A phenylalanine sits on a strand of our target, a CENP-V/GFA domain-containing protein from Gammaproteobacteria. With its nonpolar neighbours it forms a hydrophobic patch bordered by acidic residues, and that is the site for our 83-residue minibinder. Every structure and binding outcome here is computed rather than measured.

Here is the target: MLKGQCLCGEVAYQYDGELTEVAICHCSQCRRAQGTPFVTNAPVNMDQLTFLSGEHLLKDYFATENKRRVFCSNCGSPIFSQRMDKLDTVRLRLGTFTTPISHTPDYHIYHSDRVEWFDCVAGIPTYAEGNPE

And here is the starting binder, our first working design: GPPEAVARILEAIDRSPDRTEFFRALREQDVRELGSFPIQKIVVRLGKHGLFPDAAELEEILSHFSPESRGDFLYALSRRAAQ

Structure prediction before any mutation:
Amino acid sequence: MLKGQCLCGEVAYQYDGELTEVAICHCSQCRRAQGTPFVTNAPVNMDQLTFLSGEHLLKDYFATENKRRVFCSNCGSPIFSQRMDKLDTVRLRLGTFTTPISHTPDYHIYHSDRVEWFDCVAGIPTYAEGNPE
Amino acid sequence: GPPEAVARILEAIDRSPDRTEFFRALREQDVRELGSFPIQKIVVRLGKHGLFPDAAELEEILSHFSPESRGDFLYALSRRAAQ
Repeated sequence: MLKGQCLCGEVAYQYDGELTEVAICHCSQCRRAQGTPFVTNAPVNMDQLTFLSGEHLLKDYFATENKRRVFCSNCGSPIFSQRMDKLDTVRLRLGTFTTPISHTPDYHIYHSDRVEWFDCVAGIPTYAEGNPE
Repeated sequence: GPPEAVARILEAIDRSPDRTEFFRALREQDVRELGSFPIQKIVVRLGKHGLFPDAAELEEILSHFSPESRGDFLYALSRRAAQ
């Protein structure tokens, strides 16, 4: 059982199924929509996704007619996106999971759009909590 | 509340391919103010059972929804039918 929520916690969901794949998306639309240099998402069956609370807070943004990006209207957290020519599938944002994010990414999409340093962060300083001043 | 109402409707679709349980659930549950996500779930589940309402059935379904929810239902049906 997979569970997740938005930042403010008002939107909460559960997924009664298994993740089959996880994508890392580098496209500019995902970067601007989420304020990150890349995103992780997973296709899930809409039938197995249930909002436990805050469904009335979900708001759609249609950058094109064929795709909506759905977020919490109270706190702005992106929850999922959906192709409108594939209504049975939504793509959940892994950053909203409250259960462990244990499925490793399976592939990149729009990899040519990645930030140049994406592959180069393994050797940088690491702090268990906030950085020292 | 709305999550329970949607669950009962989805179960009713699963139990009764002849539509009887689905229409009974619509009459019994408070579905007037459903948002777009639960409405899409209902439309997707109907499609999985090959249930495409005729004009009279559609009028009855829509009569249970607020005007906004009617628009959401019709939109989802149109996207489903295009497939």

That phenylalanine is the target's Phe51. The binder's third helix lies across its patch, while the fifth helix meets the target's loop residues Met84 and Leu87. All edits are to the binder.

With R45T, predicted binding weakens. Arg45, on helix 3, forms a salt bridge with the target's Asp47. Threonine is short and neutral, so losing that pairing is a plausible cause, though this design has no reliable bound structure to check. We keep arginine.

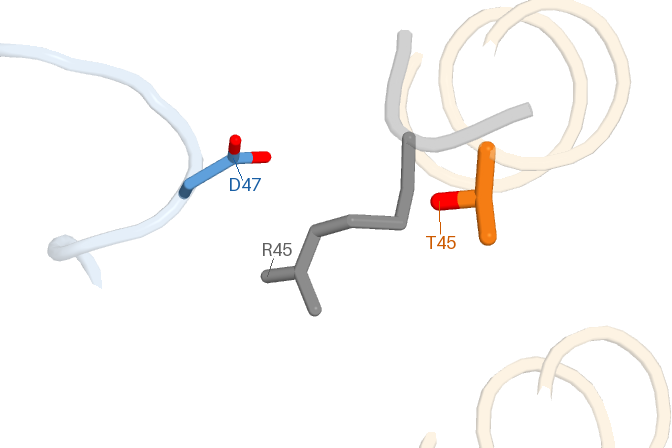
R45T beside the target's Asp47, with the old side chain in gray, the new one in orange and the target in blue. Only one of the repeated predictions is pictured each time, with dashes for its possible hydrogen bonds; the text counts only contacts that most of the models share.

The K48T variant is expected to keep the affinity of the working design. Lys48, a turn further along, also pairs with the target's Asp47, while threonine makes no lasting contact. This salt bridge seems dispensable, but a tie leaves the working design unchanged.

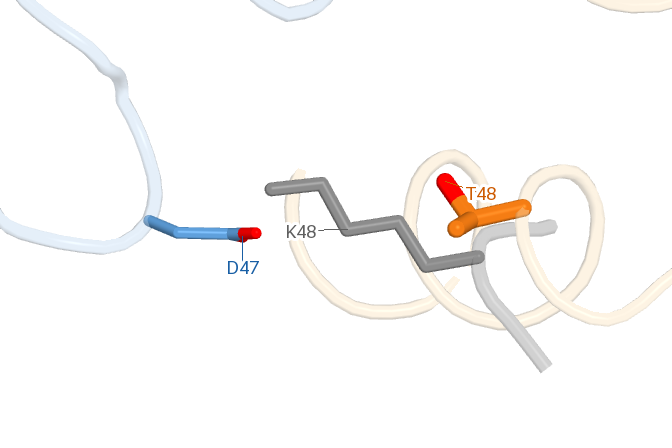
K48T with the target's Asp47.

With K48Y, computed binding comes out weaker than for the working design, and the complex cannot be modelled with confidence. Since threonine gives up the same charge harmlessly, the likelier trouble is the bulky ring. Lys48 stays.

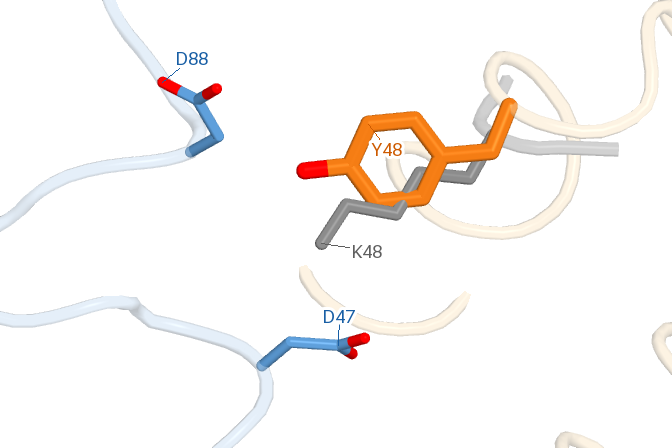
K48Y with the target's Asp47 and Asp88.

With Y75F, modelled binding holds steady. Tyr75, on helix 5, rests against the target's Met84; phenylalanine does too, and also reaches the target's Phe62. The hydroxyl appears to matter little, and we continue with tyrosine.

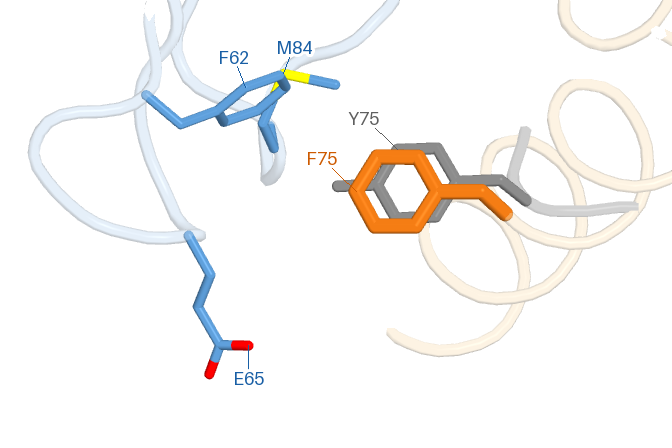
Y75F among the target's Phe62, Glu65 and Met84.

The P38Y variant is predicted to gain a great deal of affinity. Pro38, early in helix 3, touches only the target's Glu55. Tyrosine lies against both Glu55 and Phe51, hydrogen-bonds to the Phe51 backbone, and bonds to Glu55 through its own backbone. That makes chemical sense, since proline has neither an aromatic ring nor an amide hydrogen to donate.

Elsewhere, the binder's Gly35 and Gln40 gain hydrogen bonds to the target's Glu55 and Leu87 respectively. Binder Tyr75 reaches target Phe62, while binder Val44 leaves target Asp88. This becomes the working design.

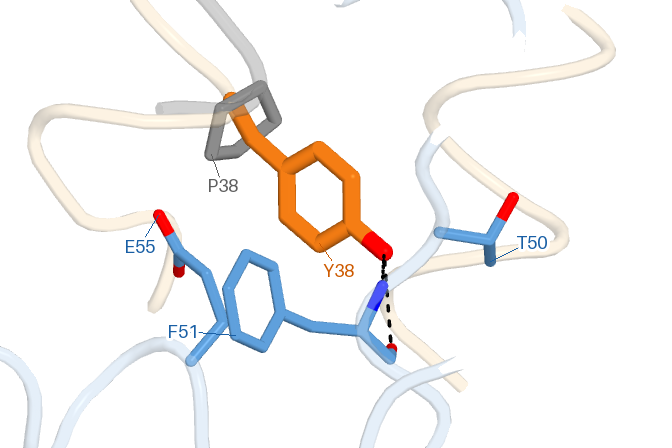
P38Y with the target's Thr50, Phe51 and Glu55.

With L34K, predicted binding comes out far weaker than for the working design. Leu34, in the loop before helix 3, only grazes the target's Glu55, and the lysine design has no trustworthy placement. The contacts don't explain the loss; perhaps leucine helps shape the binder's own loop. We keep it.

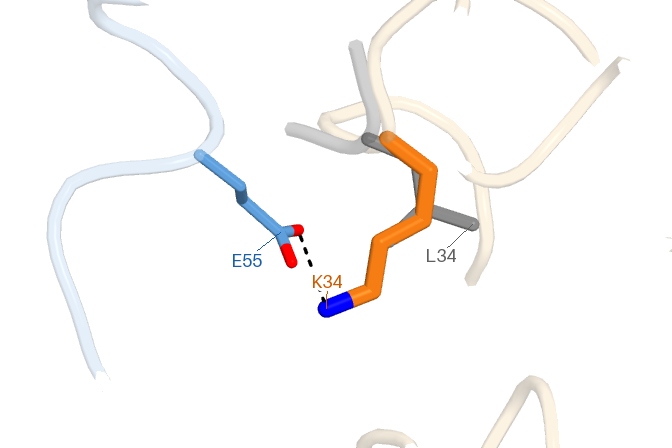
L34K near the target's Glu55.

With G35H, computed binding weakens sharply. Gly35, in the same loop, hydrogen-bonds through its backbone to the target's Glu55. Histidine instead touches the target's Leu58 and bonds to its backbone. Meanwhile binder Phe37 loses hold of Glu55, and binder Tyr38 stops packing against Phe51. A side chain this large seems to displace the start of the helix, so glycine stays.

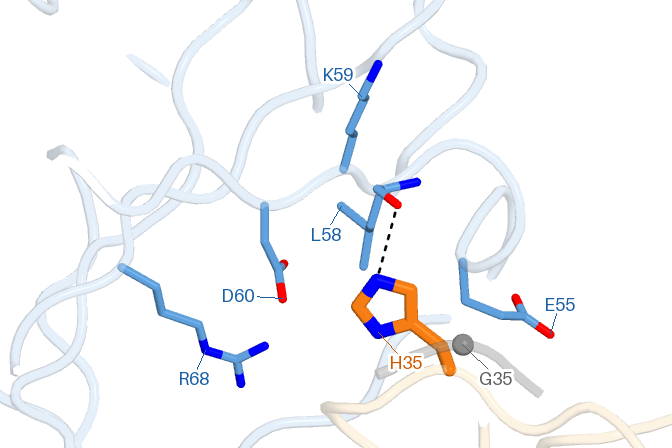
G35H with the target's Glu55, Leu58, Lys59, Asp60 and Arg68.

The F37S variant is expected to lose affinity. Phe37, on helix 3, nestles among the target's Met46, Leu49, Phe51, Glu55 and Phe80. Serine retains Glu55 and hydrogen-bonds to the target's Arg68, but leaves the hydrophobic residues, and the binder's Gln40 loses much of its grip. A new salt bridge from binder Lys48 to target Asp88 apparently cannot compensate. Phenylalanine remains.

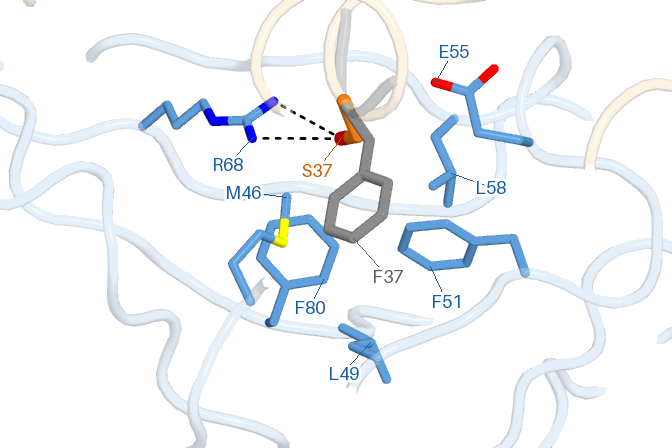
F37S among target residues including Met46, Phe51, Arg68 and Phe80.

With R79M, modelled binding comes out about equal to the working design. Arg79, on helix 5, leans on the target's Met84 and Leu87 and hydrogen-bonds to its Asn66 and the Met84 backbone. Methionine keeps only the packing, which suggests those bonds bring little net benefit. The edit is not carried forward.

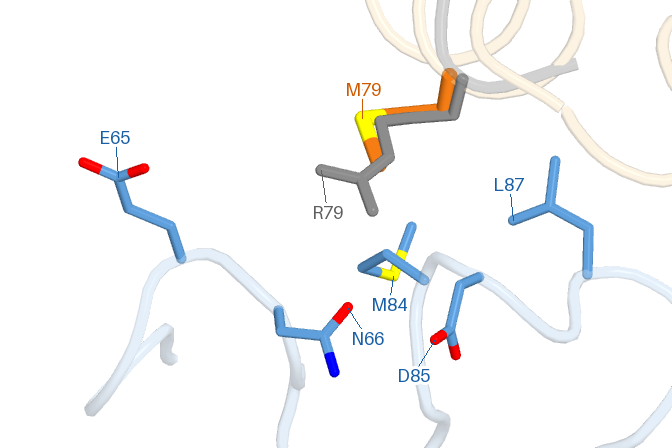
R79M with target residues including Asn66, Met84 and Leu87.

With R79L, predicted binding improves. Leucine also gives up arginine's hydrogen bonds and sits against the target's Met84 and Leu87, so contacts alone don't separate it from methionine. Its branched, less flexible side chain may fit more snugly or cost less to hold still. Leu79 joins Tyr38 in the working design.

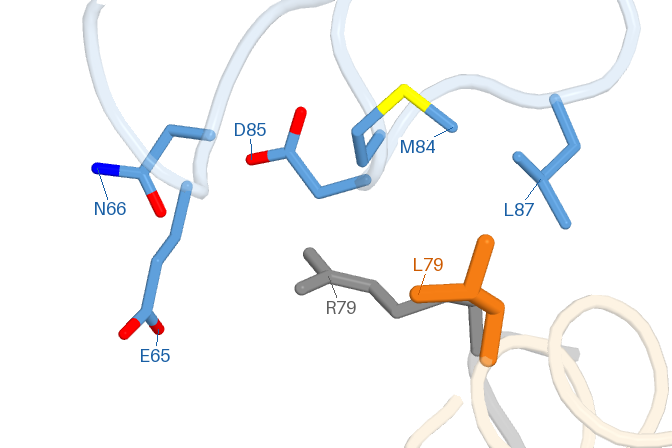
R79L with target residues including Asn66, Met84 and Leu87.

The F37V variant is predicted to lose affinity. Valine keeps most of phenylalanine's partners, trading the target's Leu49 for Leu58. As with serine, binder Lys48 gains target Asp88, while binder Gln40 loses target Met46 and Leu87. Being nonpolar seems insufficient without the size of the ring, and we keep Phe37.

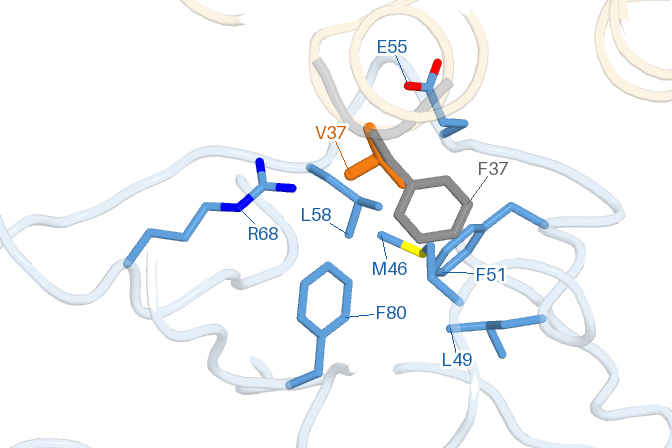
F37V among target residues including Met46, Leu49, Phe51, Leu58 and Phe80.

With E33Y, computed binding comes out level with the working design. Glu33, a loop residue, just brushes the target's Glu55 and His56, and tyrosine brushes only His56. Neither really engages the site, and we leave the edit behind.

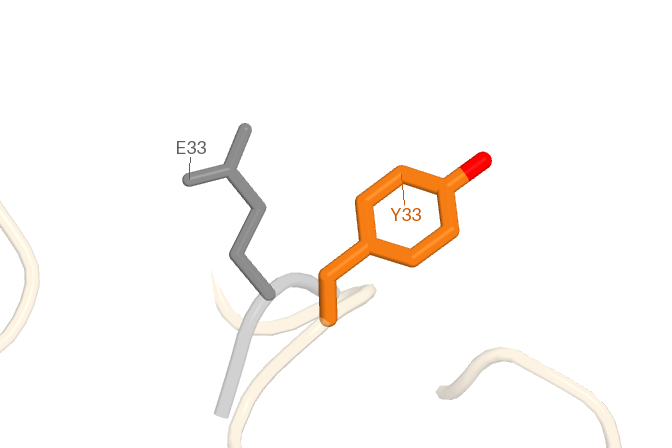
E33Y, with no target residue close enough to be drawn.

With R80V, modelled binding improves. Arginine and valine alike make only glancing contact from helix 5 to the target's Leu87, so the interface offers no clear reason. The effect may lie within the binder itself. Val80 enters the working design.

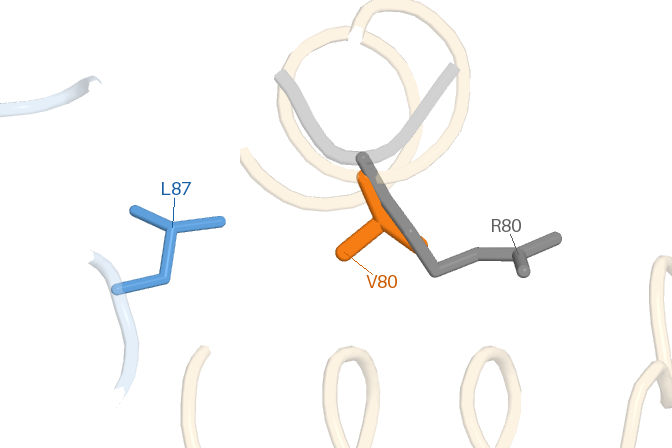
R80V near the target's Leu87.

The E33A variant is expected to keep the working design's affinity. Alanine skims the target's Glu55 and His56 much as glutamate does. With acidic, aromatic and small side chains faring alike, this position looks permissive. Glu33 stays.

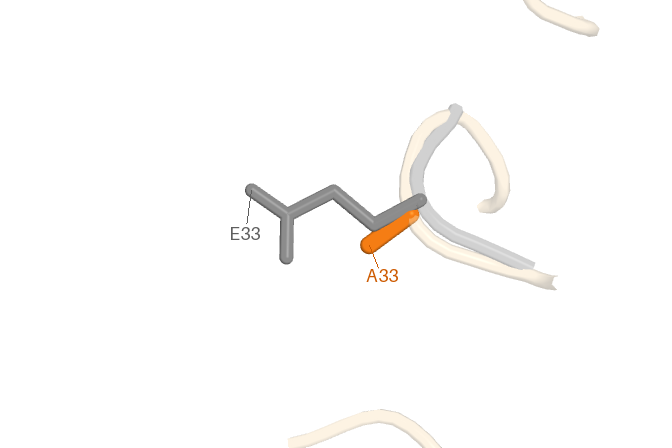
E33A, with no target residue near enough to show.

With Y38G, predicted binding comes out far weaker than for the working design. Glycine keeps the backbone hydrogen bond to the target's Glu55, but loses tyrosine's packing and its bond to Phe51. The binder's Ser36 and Phe37 also lose hydrogen bonds, to the target's Asp60 and Glu55 respectively. So a free backbone amide seems insufficient, and glycine's flexibility may loosen the helix as well. We keep tyrosine.

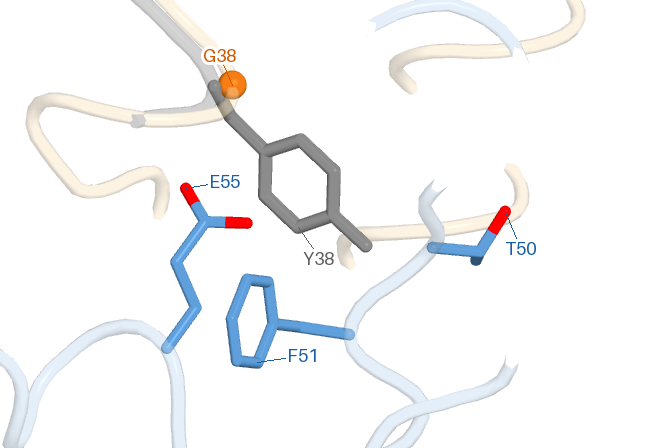
Y38G with the target's Thr50, Phe51 and Glu55.

With Q40L, computed binding holds steady. Gln40, on helix 3, touches the target's Met46 and hydrogen-bonds to its Arg68, Gln82 and Leu87 backbone. Leucine simply packs against Met46 and Leu87. Nonpolar contact may be making up for the lost bonds, and the working design is unchanged.

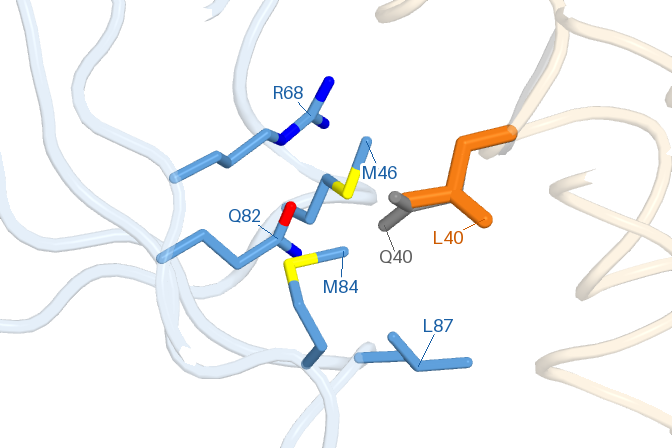
Q40L among the target's Met46, Arg68, Gln82, Met84 and Leu87.

The Y38F variant is predicted to keep the affinity of the working design. Phenylalanine loses the hydrogen bond to the target's Phe51, but still covers Phe51 and Glu55 and keeps the backbone bond to Glu55. Elsewhere, binder Pro3 meets target Leu52, and binder Lys41 loses its bond to the target's Met46 backbone. Set beside glycine and proline, this suggests that the ring matters much more than the hydroxyl. Tyr38 stays.

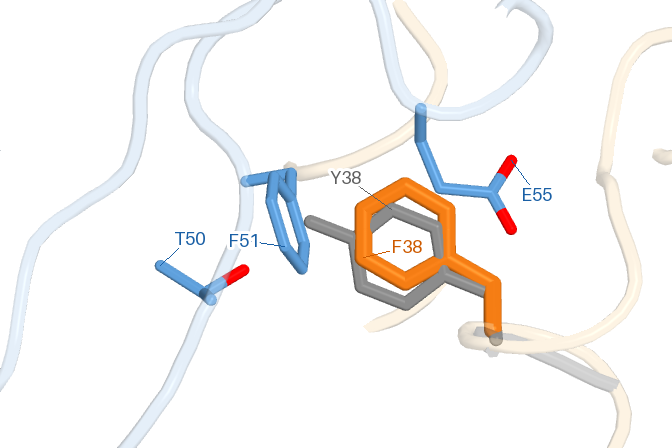
Y38F with the target's Thr50, Phe51 and Glu55.

The best design overall, then, carries P38Y, R79L and R80V. It is predicted to bind far better than the start, and its interface is modelled with confidence.

Here is its sequence: GPPEAVARILEAIDRSPDRTEFFRALREQDVRELGSFYIQKIVVRLGKHGLFPDAAELEEILSHFSPESRGDFLYALSLVAAQ

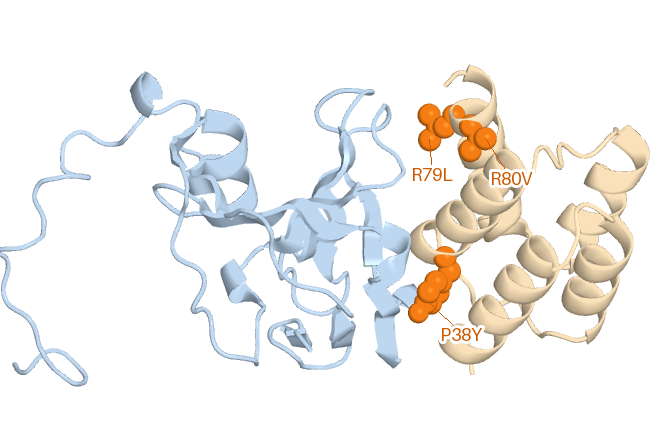
The whole final complex, with the target in pale blue, the binder in pale orange and the side chains changed by P38Y, R79L and R80V as orange spheres.

So what does this target want from a binder? Above all, the predictions favor neighbouring aromatic rings early in helix 3: phenylalanine at 37, among the target's Met46, Leu49, Phe51 and Phe80, and tyrosine or phenylalanine at 38, against its Phe51 and Glu55. They favor leucine at 34 and glycine at 35 leading into that helix, with the binder's backbone bonding to Glu55, and arginine at 45 to pair with the target's Asp47. On helix 5, they prefer leucine at 79 against the target's Met84 and Leu87, and valine at 80, for reasons that remain unclear.

There is latitude elsewhere in the binder: 33 accepts tyrosine or alanine, 40 accepts leucine, 48 accepts threonine and 75 accepts phenylalanine. The predictions steer us away from small side chains at 37 or 38, lysine at 34, histidine at 35, threonine at 45 and tyrosine at 48.